Mutating a minibinder against an Algoriphagus coiled-coil protein

The starting design is an 84-residue minibinder that lays two helices against its target, a coiled coil domain-containing protein from Algoriphagus (possibly a single domain of it). All structures and outcomes here are model predictions, not experimental measurements.

Target sequence: MNTEEIKAKFKSALTEAKTKLADLEAKREDLSDNLKAEFDEKLAQMKAKKDDLEKKLDQLEDTSEDKWDEVKDHLSDAASSFKEGFSKLGKLFG

Starting design: MSEELLMLILQIHIVMIEILIKMAERGKVDPEIKERFERLIDEHFDVVDEIASRPYTEEEHRRFVAELKRIKGELERVLEELSQ

The two are predicted to dock like this:
């Protein structure tokens, strides 16, 4: 698989994630007012980390190990925010 | 990190977002389902931390792929149960 095909697969997955985050944002109105602030904070954190990852993929000009290590480091750096976001948001619903 | 592992991680995140959407739509979710989701979140990020802790052998890479595929499958089952 060449670089353009790989970038297209990742960009497609990130676009789907962004669409799903927007759908999740629309569920904000189902929360009581006192929970909306935490929802907004965690959703914004997840959106920011997805945007950062997309920018890293856009800067990727080849698929060398060095460039993929940069993406890995960025994802590893964001991992705690993703974990906290999924865990906190999962507790807010149901 | 391999391209395969990164793609699996992204796919898992997409499923997790879908699960959150379904939980929001239902309004009332079986506590056992919520607990399974929470455990799978913990398992996933434990694997991600291990992958990021550098470096790993080809055998470890195969194990990480298998673990992420199992976690993805279990999350898809949670999503399916929430969709019924």
């Amino acid at each position: 698989m060449n670089t353009e095909e790989i970038k297209a697969k990742f960009k497609s997955a990130l676009t789907e994630a962004k669409t799903k985050l927007a759908d999740l944002e629309a569920k904000r109105e189902d929360l009581s007012d006192n929970l909306k602030a935490e929802f907004d904070e965690k959703l914004a954190q997840m959106k920011a980390k997805k945007d950062d990852l997309e920018k890293k993929l856009d800067q990727l000009e080849d698929t060398s190990e060095d460039k993929w290590d940069e993406v890995k480091d960025h994802l590893s750096d964001a991992a705690s925010s993703f974990k906290e976001g999924f865990s906190k948001l999962g507790k807010l619903f149901g | 990190m391999s391209e395969e592992l990164l793609m699996l991680i992204l796919q898992i995140h997409i499923v997790m977002i879908e699960i959150l959407i379904k939980m929001a739509e239902r309004g009332k979710v079986d506590p056992e389902i919520k607990e399974r989701f929470e455990r799978l979140i913990d398992e996933h990020f434990d694997v991600v931390d291990e992958i990021a802790s550098r470096p790993y052998t080809e055998e470890e890479h195969r194990r990480f792929v298998a673990e992420l595929k199992r976690i993805k499958g279990e999350l898809e089952r949670v999503l399916e149960e929430l969709s019924q």

The binder's first helix supplies a long hydrophobic stripe. Its Leu6, Met7 and Leu10 gather around target Phe10, while its His13, Met16, Ile17 and Leu20 meet target Phe86. From the second helix, Ile41 and Phe45 also reach Phe86. Binder Glu18, Glu25 and Asp42 form salt bridges with target Lys20, Lys27 and Lys83, respectively.

Each variant is built on and compared with the best design so far, called the template.

Variant 1. Problem: What happens with tyrosine in place of binder Glu25 and methionine in place of Lys34? Solution: The predicted effect is negative. In the template, Glu25 pairs with target Lys27, and Lys34 hydrogen-bonds to the backbone of target Phe93. Tyrosine lacks the charge and methionine the donor group, so either loss could matter. The variant has no reliable placement from which to read new contacts.

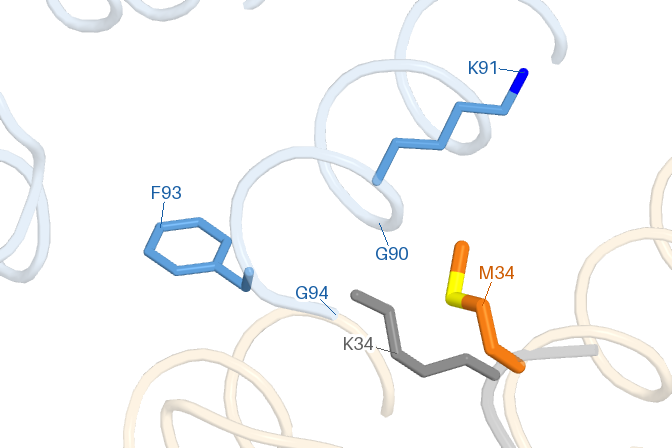
Methionine (orange) in place of binder Lys34 (gray), with target Gly90, Lys91, Phe93 and Gly94 in blue. Each close-up shows one of several predicted models, with close polar atoms joined by dashes; some don't hold up in repeat predictions, and the text doesn't count them.

Variant 2. Problem: How does the first helix fare with phenylalanine in place of Met7 and leucine in place of Ala24? Solution: The pair has a negative predicted effect. Binder Met7 rests on target Lys9 and Phe10, and Ala24 on target Lys27 and Phe93. Bulkier replacements may crowd these spots, but the variant's position is too uncertain to tell.

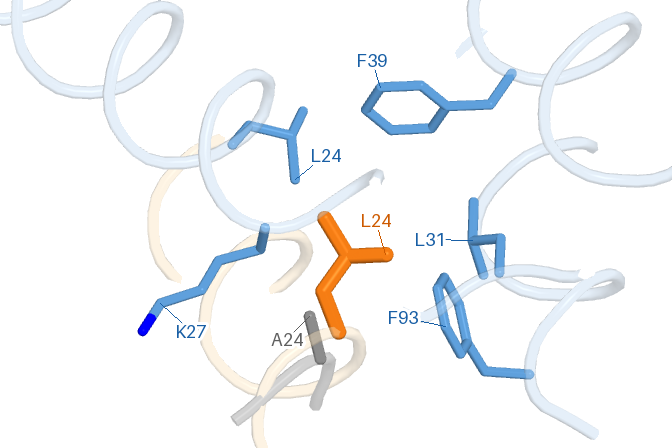
Leucine in place of binder Ala24, near target Leu24, Lys27 and Phe93.

Variant 3. Problem: What about glutamine in place of Ile14, midway along the first helix? Solution: Its predicted effect is negative. Isoleucine covers target Ala13, Glu16 and Ala17. No dependable complex emerges with glutamine, but the two alanine side chains offer an amide no hydrogen bonds, so this patch probably prefers a nonpolar partner.

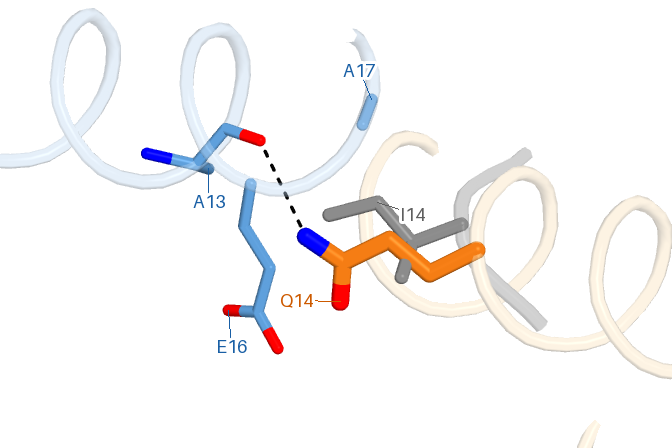
Glutamine in place of binder Ile14, opposite target Ala13, Glu16 and Ala17.

Variant 4. Problem: One turn along, what does serine in place of Ile17 do? Solution: The prediction is negative. Binder Ile17 nestles among target Ala17, Lys20, Leu21 and Phe86. Small, polar serine would likely leave this largely hydrophobic space underfilled, although the model cannot settle how the variant sits.

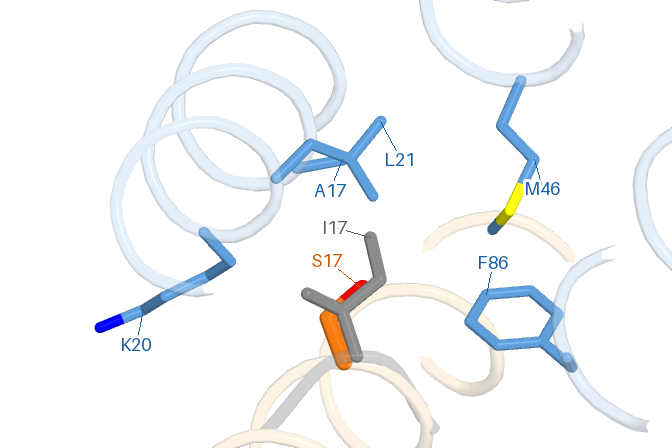
Serine in place of binder Ile17, among target Ala17, Lys20, Leu21 and Phe86.

Variant 5. Problem: What follows from tryptophan in place of binder Ile21 and threonine in place of Val48? Solution: Together, their predicted effect is negative. Ile21 lies against target Lys20, Asp23 and Leu24, whereas Val48, on the second helix, only grazes target Ala79. A large ring at the closely packed site is a plausible cause, but the mutations are not separated and their contacts are unresolved.

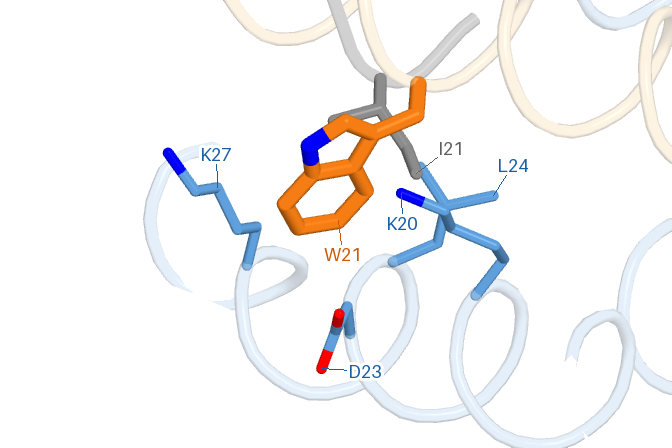
Tryptophan in place of binder Ile21, beside target Lys20, Asp23 and Leu24.

Variant 6. Problem: How does the second helix take tryptophan in place of Glu38? Solution: The predicted effect comes out negative. Glutamate only brushes target Lys91, so lost packing hardly explains the result, and the variant cannot be placed with confidence. A bulky aromatic may be a poor match for this partly polar edge.

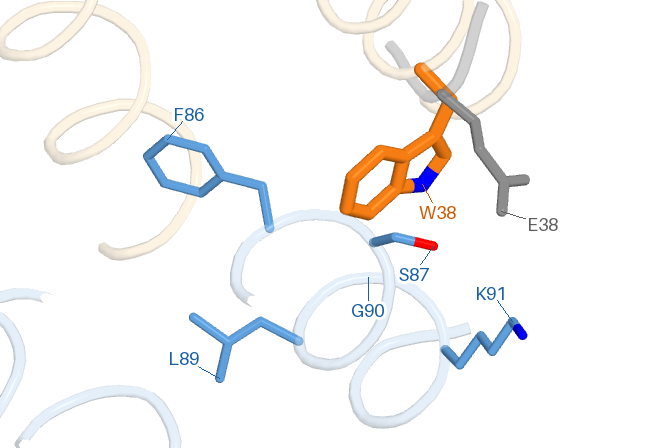
Tryptophan in place of binder Glu38, with target Ser87, Gly90 and Lys91.

Variant 7. Problem: What comes of histidine in place of binder Glu3 and proline in place of Lys34? Solution: This combination is negative in the prediction. Glu3 touches target Ile6 and hydrogen-bonds to target Trp68, which histidine may not reproduce. Proline cannot make lysine's bond to the target Phe93 backbone and may distort the second helix. With no trustworthy arrangement for the variant, both explanations stay open.

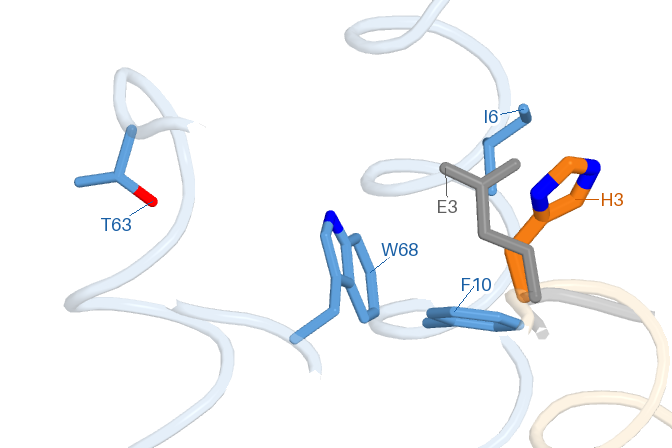
Histidine in place of binder Glu3, near target Ile6, Phe10 and Trp68.

Variant 8. Problem: And histidine in place of binder Ile14, with leucine in place of Met16? Solution: The predicted effect is negative, and the starting design remains the template. Ile14 faces the patch around target Ala13 and Ala17, and Met16 leans on target Phe86. The new contacts are uncertain. Histidine, like glutamine, may be too polar for that patch, though leucine could also contribute.

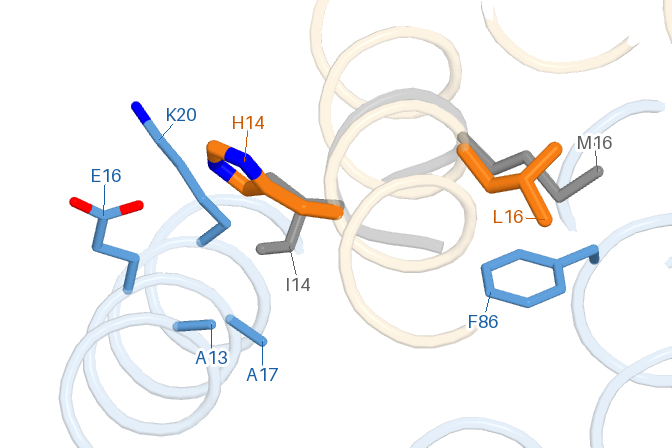
Histidine and leucine in place of binder Ile14 and Met16, with target Ala13, Glu16, Ala17 and Phe86.

Variant 9. Problem: What happens with asparagine in place of binder Ser2 and glutamate in place of Asp49? Solution: The predicted effect is strongly positive, and this becomes the template. Ser2, in the opening loop, has no lasting contact, whereas asparagine settles against target Trp68. Position 49, on the second helix, has no steady partner before or after, and binder Met1 loses its contact with target Lys72. The Trp68 contact may help, but these modest changes do not fully explain so large a gain.

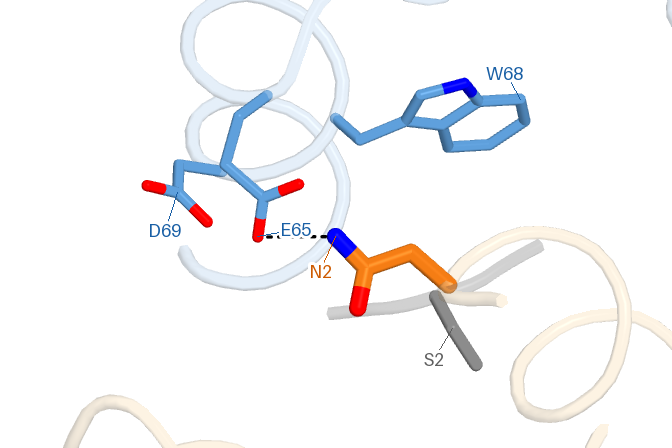
Asparagine in place of binder Ser2, beside target Glu65, Trp68 and Asp69.

Variant 10. Problem: What about phenylalanine in place of both Leu10 and Tyr56 in the binder? Solution: A large negative effect is predicted. Leu10 meets target Phe10 and Ala13 in this template, and the new ring keeps only Phe10. Loop position 56 skims target Lys72 either way. That suggests a poor fit for a rigid ring at position 10, though neither mutation is tested alone.

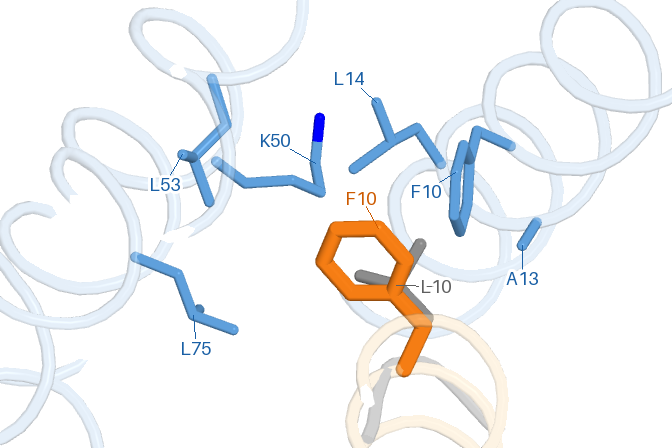
Phenylalanine in place of binder Leu10, facing target Phe10, Ala13 and Leu14.

Variant 11. Problem: What does glutamine in place of binder Glu38 do? Solution: Its predicted effect is positive, and the mutation is carried forward. Where glutamate scarcely reaches target Lys91, glutamine hydrogen-bonds to target Ser87. Binder Val48 also gains contact with target Leu75. Unlike tryptophan, the amide preserves glutamate's size and stays polar, which seems to suit the serine hydroxyl.

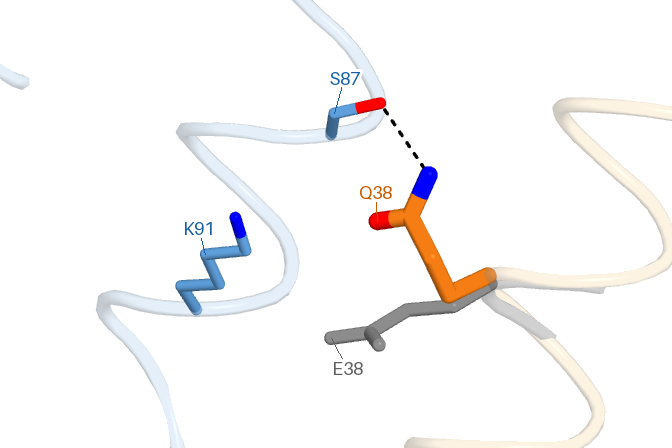
Glutamine in place of binder Glu38, with target Ser87 and Lys91.

Variant 12. Problem: How does the binder fare with leucine in place of Ile17 and aspartate in place of Ile51? Solution: The prediction is positive, so both join the template. Leucine keeps target Lys20, Leu21 and Phe86 and trades Leu24 for Ala17, plausibly filling space that serine could not. In the loop, Ile51's backbone hydrogen bond to target Lys72 disappears, and aspartate finds no steady partner. Elsewhere, binder Leu6 gains target Lys72 and Met23 gains Phe93, while binder Asn2, Val48 and Ala52 lose target Trp68, Leu75 and Ser76, respectively. Neither mutation can claim the credit alone.

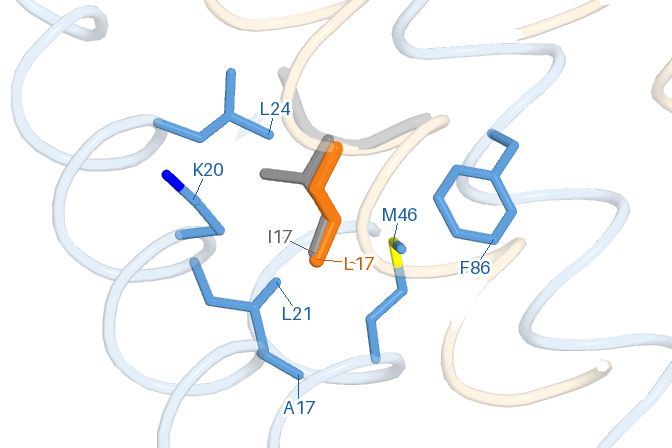
Leucine in place of binder Ile17, among target Ala17, Lys20, Leu21, Leu24 and Phe86.

Variant 13. Problem: What follows from methionine in place of binder Leu10? Solution: Here the predicted effect is negative. Both side chains touch target Phe10, Ala13 and Leu14, so the contacts do not explain it. Leucine's compact, branched shape may fit better than either a flexible chain or an aromatic ring.

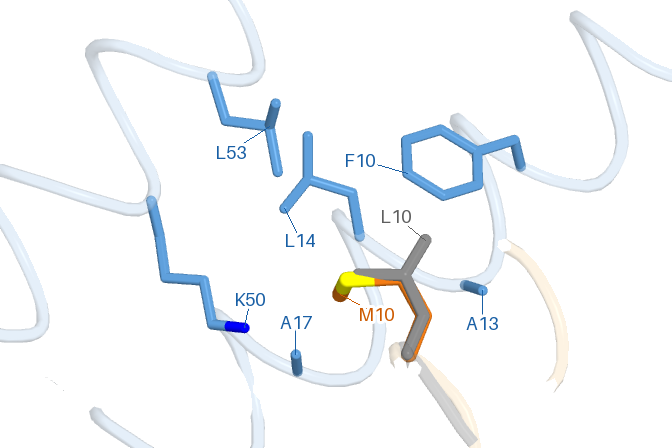
Methionine in place of binder Leu10, facing target Phe10, Ala13 and Leu14.

Variant 14. Problem: What about tyrosine in place of both Phe37 and Ala52 in the binder? Solution: The predicted effect is roughly neutral, and the template stays. Both original residues make only glancing contact. Tyr37, on the second helix, hydrogen-bonds to the target Phe86 backbone, and Tyr52, in the loop, lies against target Lys72 and Ser76. However, binder Met23 loses target Gly90 and Phe93, perhaps cancelling those gains.

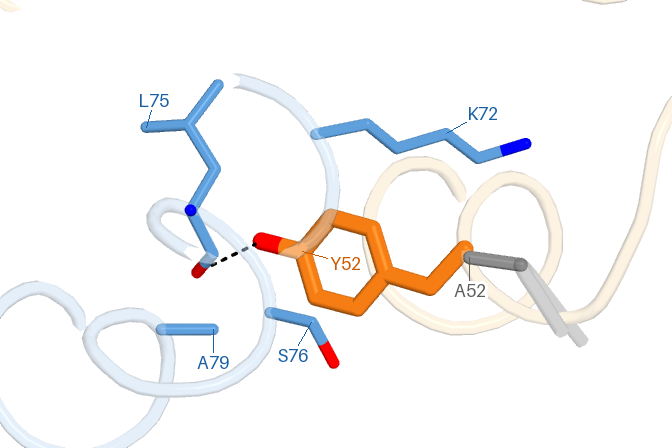
Tyrosine in place of binder Ala52, near target Lys72, Leu75 and Ser76.

Variant 15. Problem: What comes of tryptophan in place of binder Ala24 and glutamate in place of Asp42? Solution: The pair is strongly negative in the prediction. Tryptophan keeps alanine's contacts with target Lys27 and Phe93 and adds Asp30 and Leu31, but the binder shifts. Its Glu25 loses both packing and the salt bridge with target Lys27, and its Ile21 leaves target Asp23. Position 42 is only marginally in touch with target Lys83 in both template and variant, so the large ring is the likelier cause.

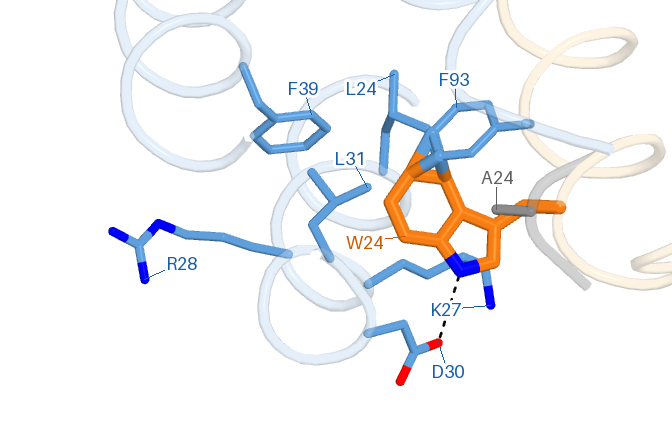
Tryptophan in place of binder Ala24, with target Lys27, Asp30, Leu31 and Phe93.

Variant 16. Problem: What happens with tryptophan in place of binder Met16 and arginine in place of Leu20? Solution: The predicted effect is large and negative. Both original residues press on target Phe86, and Leu20 also meets target Leu24 and Leu89. The model finds no convincing way to seat the variant. Extra bulk, a charge in this hydrophobic cluster, or both could be responsible.

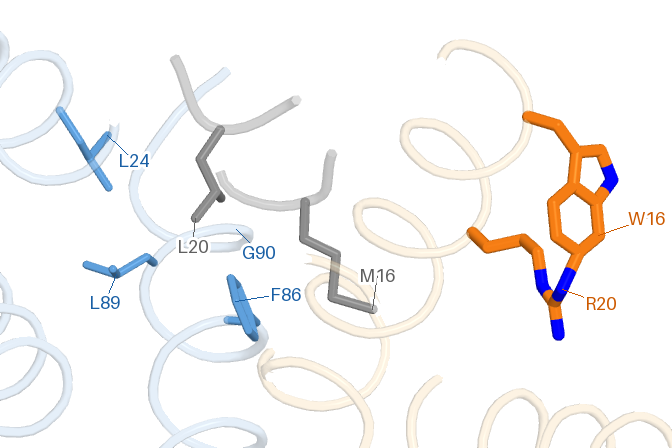
Arginine and tryptophan in place of binder Leu20 and Met16, overlaid on the template's pose, with target Leu24, Phe86 and Leu89.

The best design overall is variant 12, predicted to be far better than the start. It carries the new residues Asn2, Leu17, Gln38, Glu49 and Asp51.

Final design: MNEELLMLILQIHIVMLEILIKMAERGKVDPEIKERFQRLIDEHFDVVEEDASRPYTEEEHRRFVAELKRIKGELERVLEELSQ

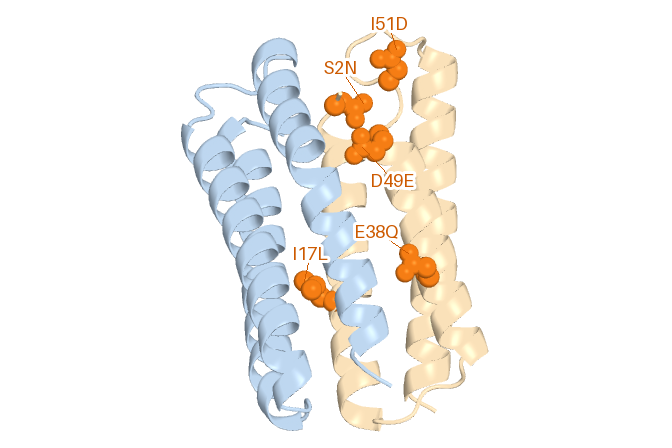
The final complex, with the target pale blue, the binder pale orange and side chains that differ from the start as orange spheres.

For this target, the predictions favor a stripe of medium-sized hydrophobic side chains along the binder's first helix. Leu6, Met7 and Leu10 cover target Phe10, Ile14 covers the alanine patch, and Leu17, Leu20 and Ile21 meet the region around target Leu21 and Leu24. Target Phe86 is a hub for both helices, contacted by binder His13, Met16, Leu17, Leu20, Ile41 and Phe45.

Around that core, the favored design keeps a small residue at binder position 24 and matches polar groups to partners: Glu18 and Glu25 to target Lys20 and Lys27, Lys34 to the target Phe93 backbone, and Gln38 to target Ser87. Asn2, Glu49 and Asp51 arrive in favorable pairs of mutations but have no steady contacts in the final complex, so their roles remain unclear.

The predictions disfavor variants that put polar residues at binder positions 14, 17 or 20, replace Leu10 with methionine or phenylalanine, or place tryptophan at 16, 21, 24 or 38, although much of that evidence comes from paired mutations. Extra contacts appear to be worth little when they displace existing ones.